# Varying a helical minibinder against RuvA

The target was RuvA from Rhodopseudomonas palustris, a subunit of the complex that drives Holliday junction branch migration. The binding site lay on helices near its C-terminal end, where polar side chains border a hydrophobic patch.

Target sequence: MIGKLKGLIDSYGEDYVILDVQGVGYQVHCSARTLQALPQAGGAAVLSIETYVREDQIKLFGFRSDLEREWFRLLQTVQGVGAKVALAVLSTLPPADLANAIALRDKAAVARTSGVGPKVAERIVTELKDKAPAFASVDPAVVALSGALDERSAPRPVTDAISALVNLGYGQPQAAAAIASASRSAGEGAETAQLIKLGLKELSK

Starting minibinder, 80 residues long: SYARRRLRAELRRLFRRVFEDWQRDHARYGVAKRDRLAARMLREFQRGLRRIMRENPGYDDLAREFERDALLLKAYALTA

Co-folded model of the target and the binder:
């Protein structure tokens, strides 16, 4: 089980890098975003590695952090998400943005990924909501609202207020954050119109 | 579906346009015309919604969603 490689960049392919480690060239598949961030041939690199073993193949997947590798593993637990789709998601959304999109149920943000349709995007944000890696950096207001937006426990006035703002053309992350702030200010039991009022005030800042 | 997503986008553009018109008028006239402006905004939402839904039968759930939001936005406007 290879977990980390440290070496010199030998060469690039379309979706991989060859990393020279003490004279051994490892072919390491990476996201497009990771490949663009790695140095030219001759430069030093350290990659976190996920080893993929099948009866007829061994593949190495490389990441710039252990956090990104953990997201790669986690994404593949979702039906319809294999290694190629998981790399595409991480090419589209850095770990912090992915964590925020999941916390807010922002399937549109995830669906921007090539190979991710509406059904797969919904599964990603729903199934991973409570499983985000412990090291994910998530805005505290987003985390608080995610708890309030649990689909079985979210108050109806809150969900209605968010829906109205989204249907006015505000982004869902921005609308959810604004209504989370409004809910804290107005207190438990606030009516939808009050939440919209305070939420629009927050969005005007 | 693609058709449903396209219809929702059209409804959102309508609602944004009507709401922005109301915001402009509210900023200009304030509380003095609040009830009149709120009622006008609701009528504009409902008129546009009916026009769009007449051309897109079979999406009653979207019609109900946006009708609910029109009423909620009027309720907000009455207290703005």
């Amino acid at each position: 089980m290879i977990g980390k490689l440290k070496g010199l960049i030998d060469s690039y392919g379309e979706d991989y890098v060859i990393l020279d480690v003490q004279g051994v060239g490892y072919q390491v598949h990476c996201s497009a975003r990771t490949l663009q961030a790695l140095p030219q041939a001759g430069g030093a690199a350290v990659l976190s590695i996920e080893t993929y073993v099948r009866e007829d193949q061994i593949k190495l997947f490389g990441f710039r952090s252990d956090l990104e590798r953990e997201w790669f593993r986690l994404l593949q637990t979702v039906q319809g998400v294999g290694a190629k789709v998981a790399l595409a998601v991480l090419s589209t959304l850095p770990p912090a943005d992915l964590a925020n999109a999941i916390a807010l149920r922002d399937k549109a943000a995830v669906a921007r990924t090539s190979g991710v349709g509406p059904k797969v995007a919904e599964r990603i944000v729903t199934e991973l909501k409570d499983k985000a890696p412990a090291f994910a950096s998530v805005d505290p207001a987003v985390v608080a609202l995610s708890g309030a937006l649990d689909e079985r426990s979210a108050p109806r006035p809150v969900t209605d207020a968010i829906s109205a703002l989204v249907n006015l053309g505000y982004g869902q992350p921005q609308a959810a954050a604004a209504i989370a702030s409004a809910s804290r200010s107005a207190g438990e039991g606030a009516e939808t119109a009050q939440l919209i009022k305070l939420g629009l005030k927050e969005l005007s800042k | 579906s693609y058709a449903r997503r396209r219809l929702r986008a059209e409804l959102r553009r309508l609602f944004r346009r009507v709401f922005e018109d109301w915001q402009r008028d509210h900023a200009r006239y304030g509380v003095a015309k609040r009830d009149r402006l709120a009622a006008r905004m609701l009528r504009e939402f409902q008129r546009g919604l009916r026009r769009i839904m007449r051309e897109n039968p079979g999406y009653d759930d979207l019609a109900r969603e946006f009708e609910r939001d029109a009423l909620l936005l009027k309720a907000y406007a009455l207290t703005a």

All structures and outcomes here were predicted rather than measured, and real binding may differ. The binder met the target through its first and third helices. Each round made one or more mutations in the current lead, the best design so far, and compared the variant with it.

## Target Asn167 and the neighbouring hydrophobic patch

Round 1 combined R12P, F66V and A75M. Binder Arg12 had hydrogen-bonded to target Asn167, binder Phe66 had rested against the same residue, and binder Ala75 had grazed target Ala193. Predicted binding was greatly reduced, and no reliable complex emerged. Proline may have disrupted the first helix, although its effect was not isolated.

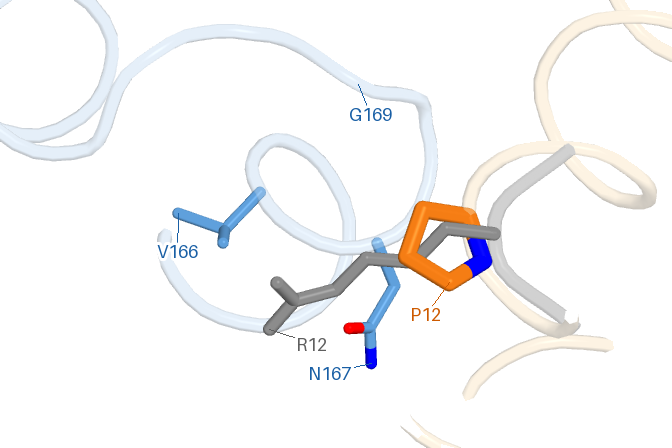
R12P overlaid on the earlier pose near target Val166, Asn167 and Gly169, with the old side chain gray, the new one orange and target residues blue. Each close-up shows one of several predicted models, with close polar atoms joined by dashes; the text follows the consensus of the predictions, so the two can differ.

Round 2 made Y76R alone, replacing a ring that lay across target Ile196, Lys197 and Leu200. This was predicted to impair binding severely. The binder could not be placed with confidence, probably because a flexible, charged arginine covers hydrophobic side chains poorly.

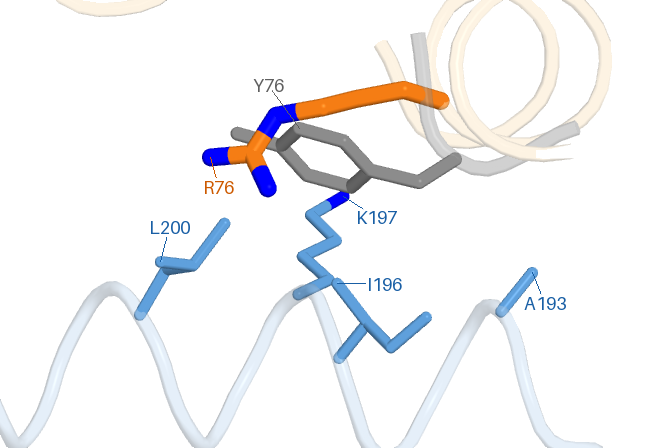
Y76R overlaid on the earlier pose, with target Ala193, Ile196, Lys197 and Leu200.

Round 3 introduced R68H, D69F and L73W. Binder Arg68 and Asp69 had hydrogen-bonded to target Ser163 and Asn167, respectively, while binder Leu73 had touched target Leu168 and Ile196. The set was predicted to diminish binding sharply and gave no dependable pose. The bulky rings may have crowded the interface while displacing polar contacts.

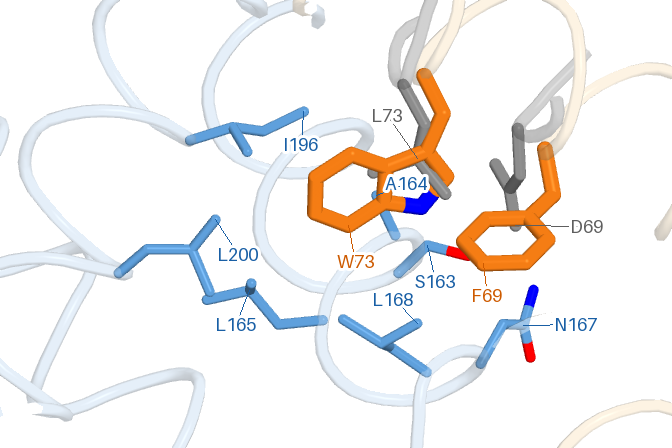
L73W and D69F near target Ala164, Asn167, Leu168 and Ile196.

In round 4, L73I and Y76D changed two residues covering the hydrophobic patch, and T79Y changed one that made a backbone hydrogen bond with target Lys197. Predicted binding was much reduced, with no clear docking position. One plausible cause was the short, charged aspartate replacing a broad ring.

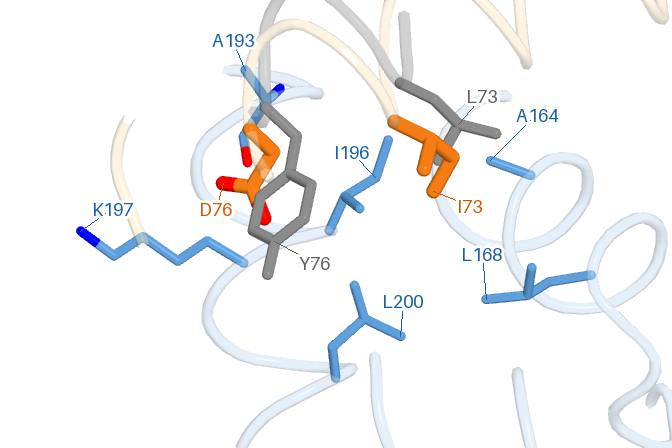
Y76D and L73I beside target Leu168, Ile196, Lys197 and Leu200.

Round 5 tested F19I, F66L and D69R. Binder Phe19 had leaned on target Leu168 and Leu200, and the other two residues had met target Asn167. Together they were predicted to impair binding heavily, leaving the pose unresolved. Losing two rings and reversing a charge could each have contributed. The starting design remained the current lead.

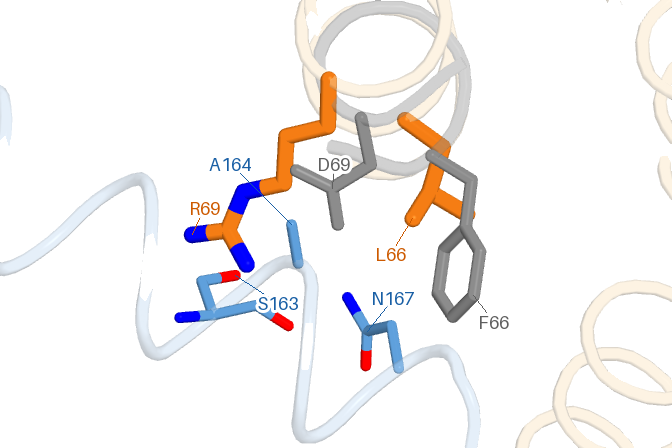
D69R and F66L overlaid on the earlier pose, with target Ser163, Ala164 and Asn167.

## Around target Asp160 and Asn167, and the binder's second helix

Round 6 brought together R34K, L72N and T79S. Binder Arg34 had no steady partner, binder Leu72 had sat against target Asp160 and Thr192, and binder Thr79 had made the backbone bond with target Lys197. The combination was predicted to boost binding greatly and became the current lead.

Binder Lys34 made no steady contact, Ser79 kept the backbone bond, and Asn72 lay against target Thr192 alone. Nearby, binder Arg68, Asp69 and Leu73 gained packing against target Asp160, Ser163 and Ala164, respectively. Replacing a greasy leucine beside a carboxylate may have let the helix settle better, but this round could not apportion the credit.

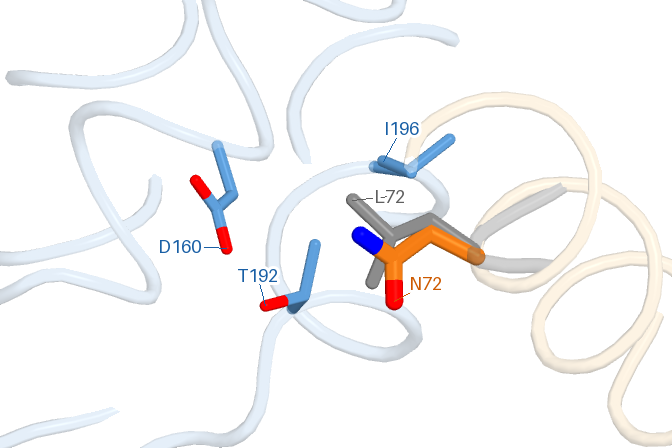
L72N near target Asp160, Thr192 and Ile196, with the old binder overlaid on the new pose.

Round 7 applied R12V, E65W and A75M. Binder Arg12 and Glu65 had both hydrogen-bonded to target Asn167, while binder Ala75 had just reached target Ala193. Predicted binding was sharply reduced, and no trustworthy arrangement was found. Losing those bonds probably outweighed any relief from removing a positive charge near target Arg112.

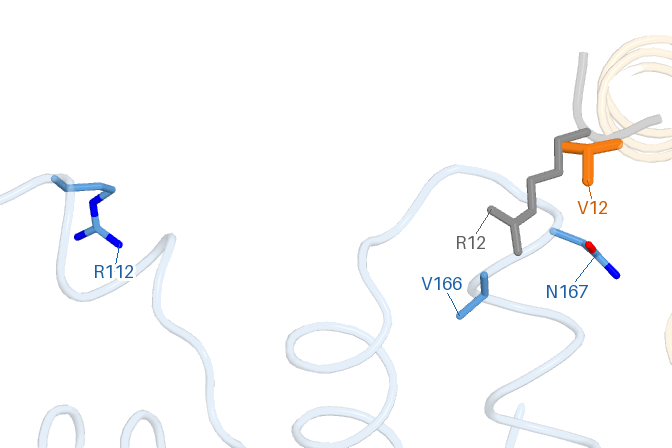
R12V with target Arg112, Val166 and Asn167.

Round 8 made K34R, restoring the starting residue at a second-helix position with no steady target contact. This was predicted to improve binding, and the variant became the current lead. Binder Arg34 also lacked a lasting partner, although binder Phe19 regained a contact with target Leu200 that had lapsed in round 6. No direct contact explained the gain.

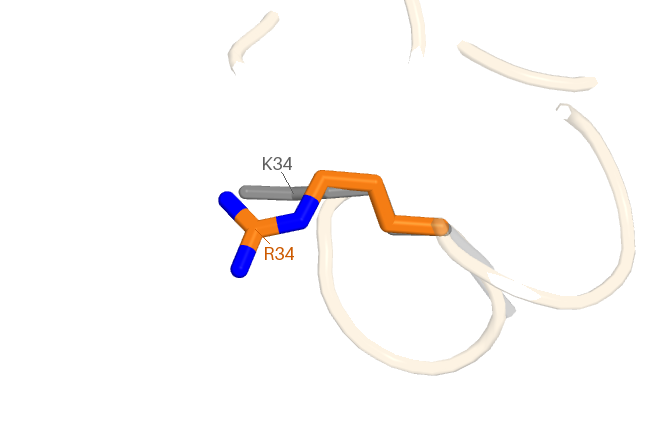
K34R, with no target residue close enough to be drawn.

Round 9 combined K33G, N72F and S79T. Binder Lys33 had no steady contact, binder Asn72 had touched target Thr192, and binder Ser79 had held the backbone bond with target Lys197. Predicted binding was reduced. That bond survived and the new phenylalanine reached target Asp160 and Thr192, but binder Arg68 and Leu73 lost their packing against target Asp160 and Ala164. A hydrophobic residue again seemed ill suited to this polar edge, though glycine might also have loosened the second helix.

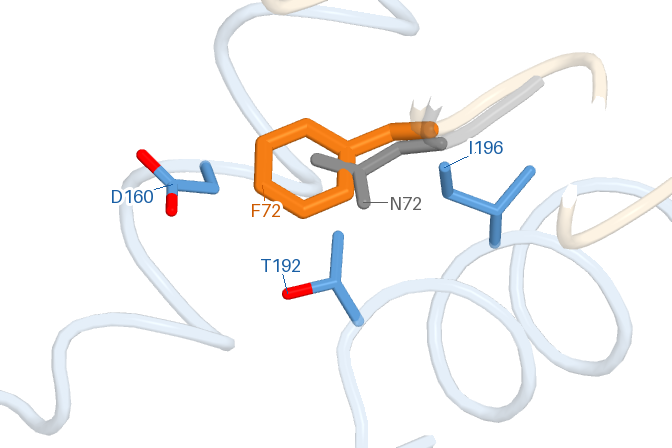
N72F beside target Asp160, Thr192 and Ile196.

## Where the binder's first and third helices meet the target

Round 10 tried F19Y, L73P and A75I. Binder Phe19 and Leu73 had shared target Leu168, with binder Ala75 at the fringe of the site. The mutations were predicted to diminish binding drastically, and the complex could not be modelled reliably. Proline, which lacks a backbone amide hydrogen, may have distorted the main contact helix.

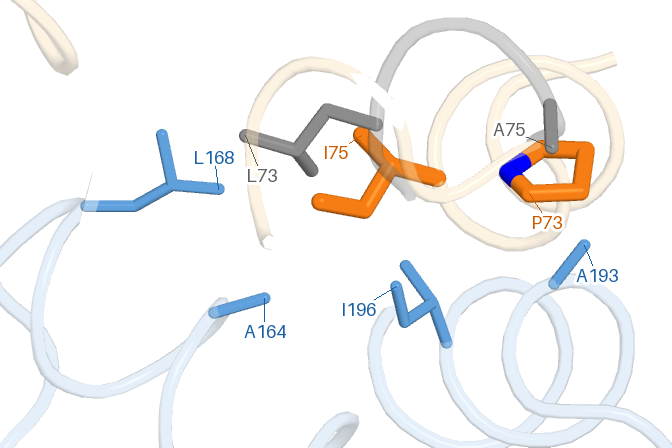
L73P and A75I overlaid on the earlier pose, with target Ala164, Leu168, Ala193 and Ile196.

In round 11, R12E and E65K reversed the charges of two hydrogen-bond partners of target Asn167, while Y76E replaced the ring over the hydrophobic patch. Predicted binding was greatly reduced. No convincing pose remained, perhaps because the polar and nonpolar parts of the interface were disturbed at once.

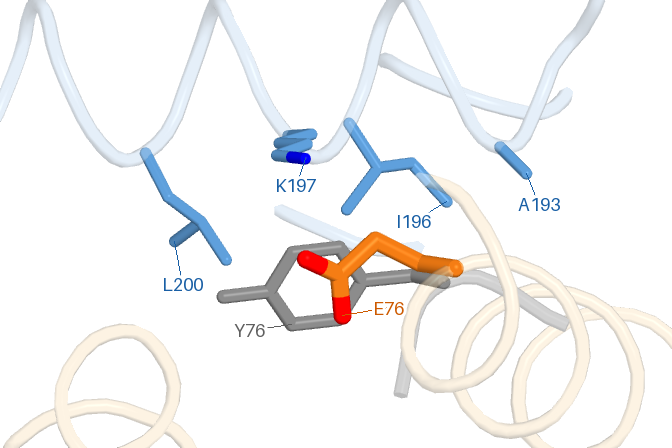
Y76E with target Ala193, Ile196, Lys197 and Leu200.

Round 12 introduced R16N, F19M and F66Y. Binder Arg16 had brushed target Leu168, binder Phe19 had spanned target Leu168 and Leu200, and binder Phe66 had touched target Asn167. The trio was predicted to impair binding strongly.

The new asparagine hydrogen-bonded to the backbone of target Leu168, and the tyrosine to target Asn167. However, the methionine missed target Leu200, binder Arg12 lost its bond to target Asn167, and binder Arg68 no longer lay against target Asp160. The added hydrogen bonds apparently did not repay these losses.

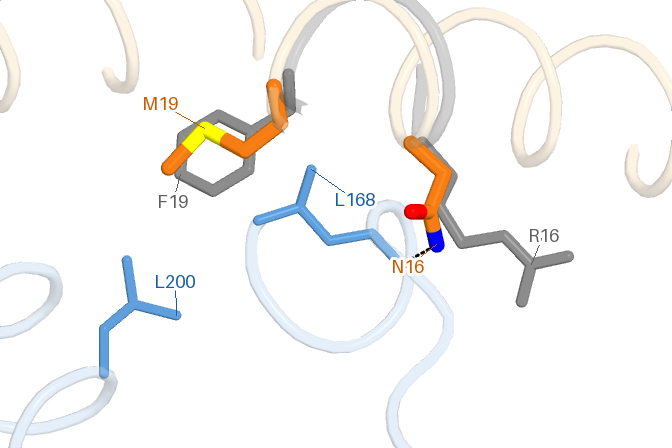
F19M and R16N near target Leu168 and Leu200.

Round 13 made L73M, Y76D and S79R, changing two residues on the hydrophobic patch and the backbone partner of target Lys197. Predicted binding was reduced by a wide margin. The arginine kept the backbone bond, but the methionine lost target Ala164 and the aspartate engaged only target Lys197. Binder Phe19 lost both its leucine contacts as binder Phe15 met target Asn167 and Leu168. Poorer coverage of the patch was a likely cause.

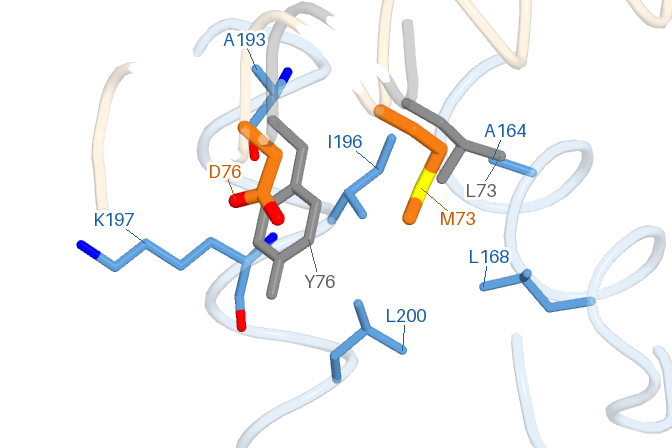
Y76D and L73M with target Ala164, Leu168, Ile196, Lys197 and Leu200.

## Individual side chains across the contact face

Round 14 tested D69V. The aspartate had hydrogen-bonded to target Ser163 and Asn167 and rested on target Ala164. The mutation was predicted to diminish binding. Valine touched target Ala164 and Asn167 but made neither bond, and binder Arg68 also lost its bond to target Ser163. This position appeared to need a hydrogen-bond acceptor.

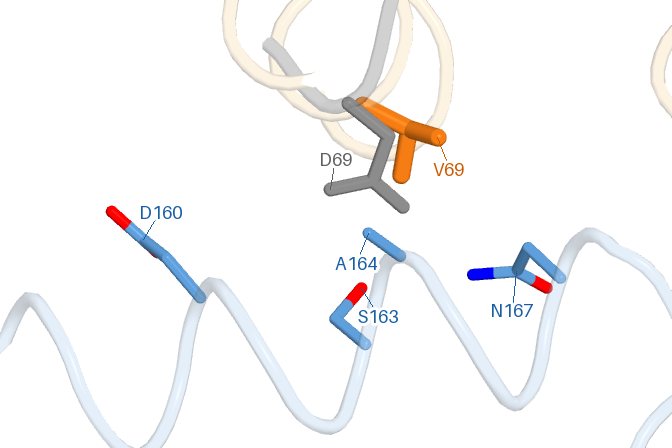
D69V among target Asp160, Ser163, Ala164 and Asn167.

In round 15, N72V replaced the residue lying against target Thr192. Predicted binding was reduced. Valine contacted target Asp160 instead, binder Arg68 lost its packing there, and binder Leu73 slipped off target Ile196. Like leucine and phenylalanine, valine may have intruded on the arginine's approach to the carboxylate.

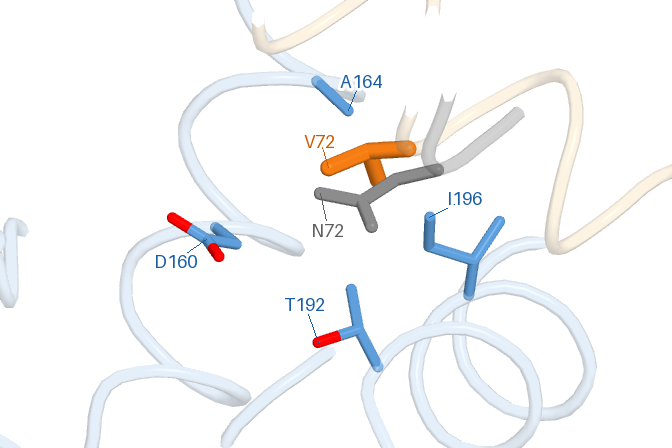
N72V with target Asp160, Ala164, Thr192 and Ile196.

Round 16 made L73F, where leucine had nestled among target Ala164, Leu168 and Ile196. This was predicted to impair binding. The ring kept the same partners, but binder Asp69 lost its hydrogen bond and packing with target Ser163. The extra bulk probably shifted the neighbouring turn of the helix.

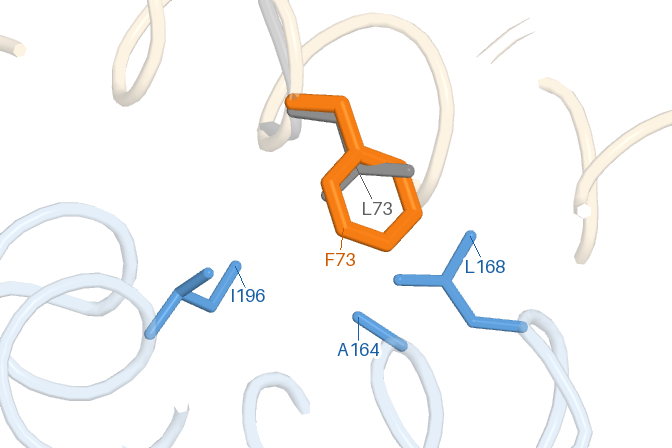
L73F near target Ala164, Leu168 and Ile196, with the old binder overlaid on the new pose.

Round 17 applied R12F to a residue that both lay against and hydrogen-bonded to target Asn167. Predicted binding was reduced. Phenylalanine preserved the packing without the bond, suggesting that the target's amide was better served by a polar partner.

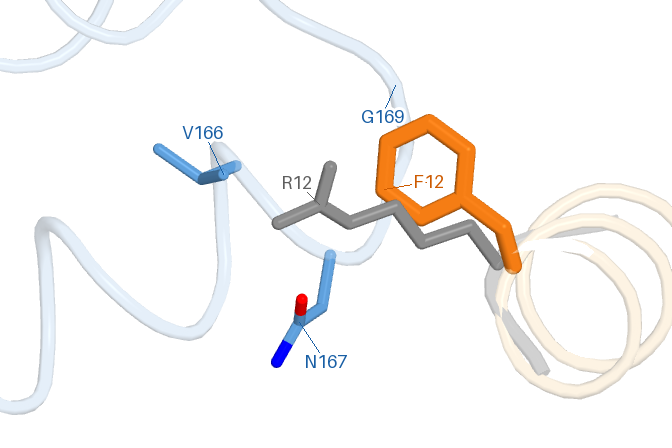
R12F beside target Val166, Asn167 and Gly169.

Round 18 tried Y76W, enlarging the ring that covered target Ala193, Ile196, Lys197 and Leu200. The change was predicted to diminish binding. Tryptophan touched the same residues, so local contacts did not explain the result. Binder Arg8 and Arg12 now lay near target Arg112, where repulsion may have contributed.

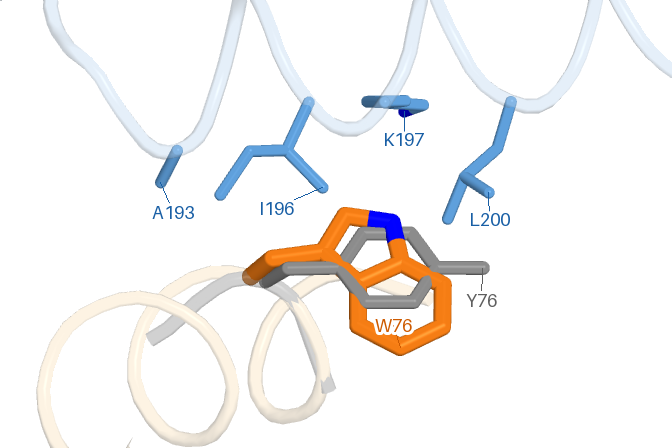
Y76W with target Ala193, Ile196, Lys197 and Leu200.

## The interface as a whole

The best design came from round 8. It differed from the start only by L72N and T79S, and its predicted binding was greatly improved, with a confidently modelled interface.

Final sequence: SYARRRLRAELRRLFRRVFEDWQRDHARYGVAKRDRLAARMLREFQRGLRRIMRENPGYDDLAREFERDALNLKAYALSA

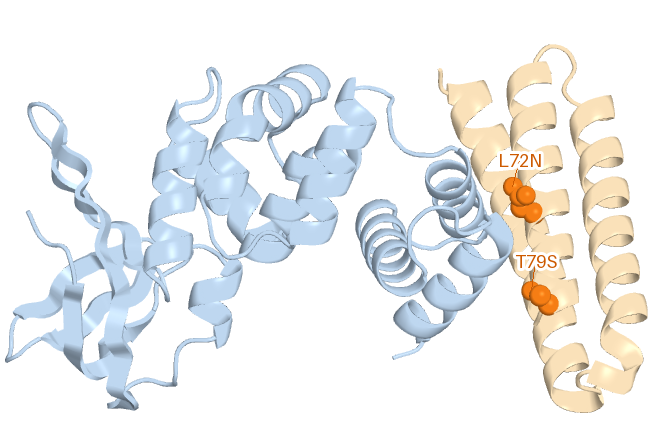
The whole final complex, with the target pale blue, the binder pale orange and side chains that differ from the start as orange spheres.

On the hydrophobic side, the predictions favored binder Phe19, Leu73 and Tyr76 covering target Leu168, Ile196 and Leu200. Fit seemed to matter more than size, since leucine outranked phenylalanine at binder position 73, and tyrosine outranked tryptophan at 76.

On the polar side, they favored hydrogen bonds from binder Arg12, Glu65 and Asp69 to target Asn167, with binder Phe66 alongside, although positions 65 and 66 were never changed alone. Binder Asp69 and Arg68 also bonded to target Ser163, and the arginine formed a salt bridge with target Asp160. Small polar residues were preferred at binder positions 72 and 79, though the serine's own contribution was never isolated.

The predictions argued against a charge at binder position 76, hydrophobic replacements at 12, 69 and 72, and, less certainly, proline in either contact helix.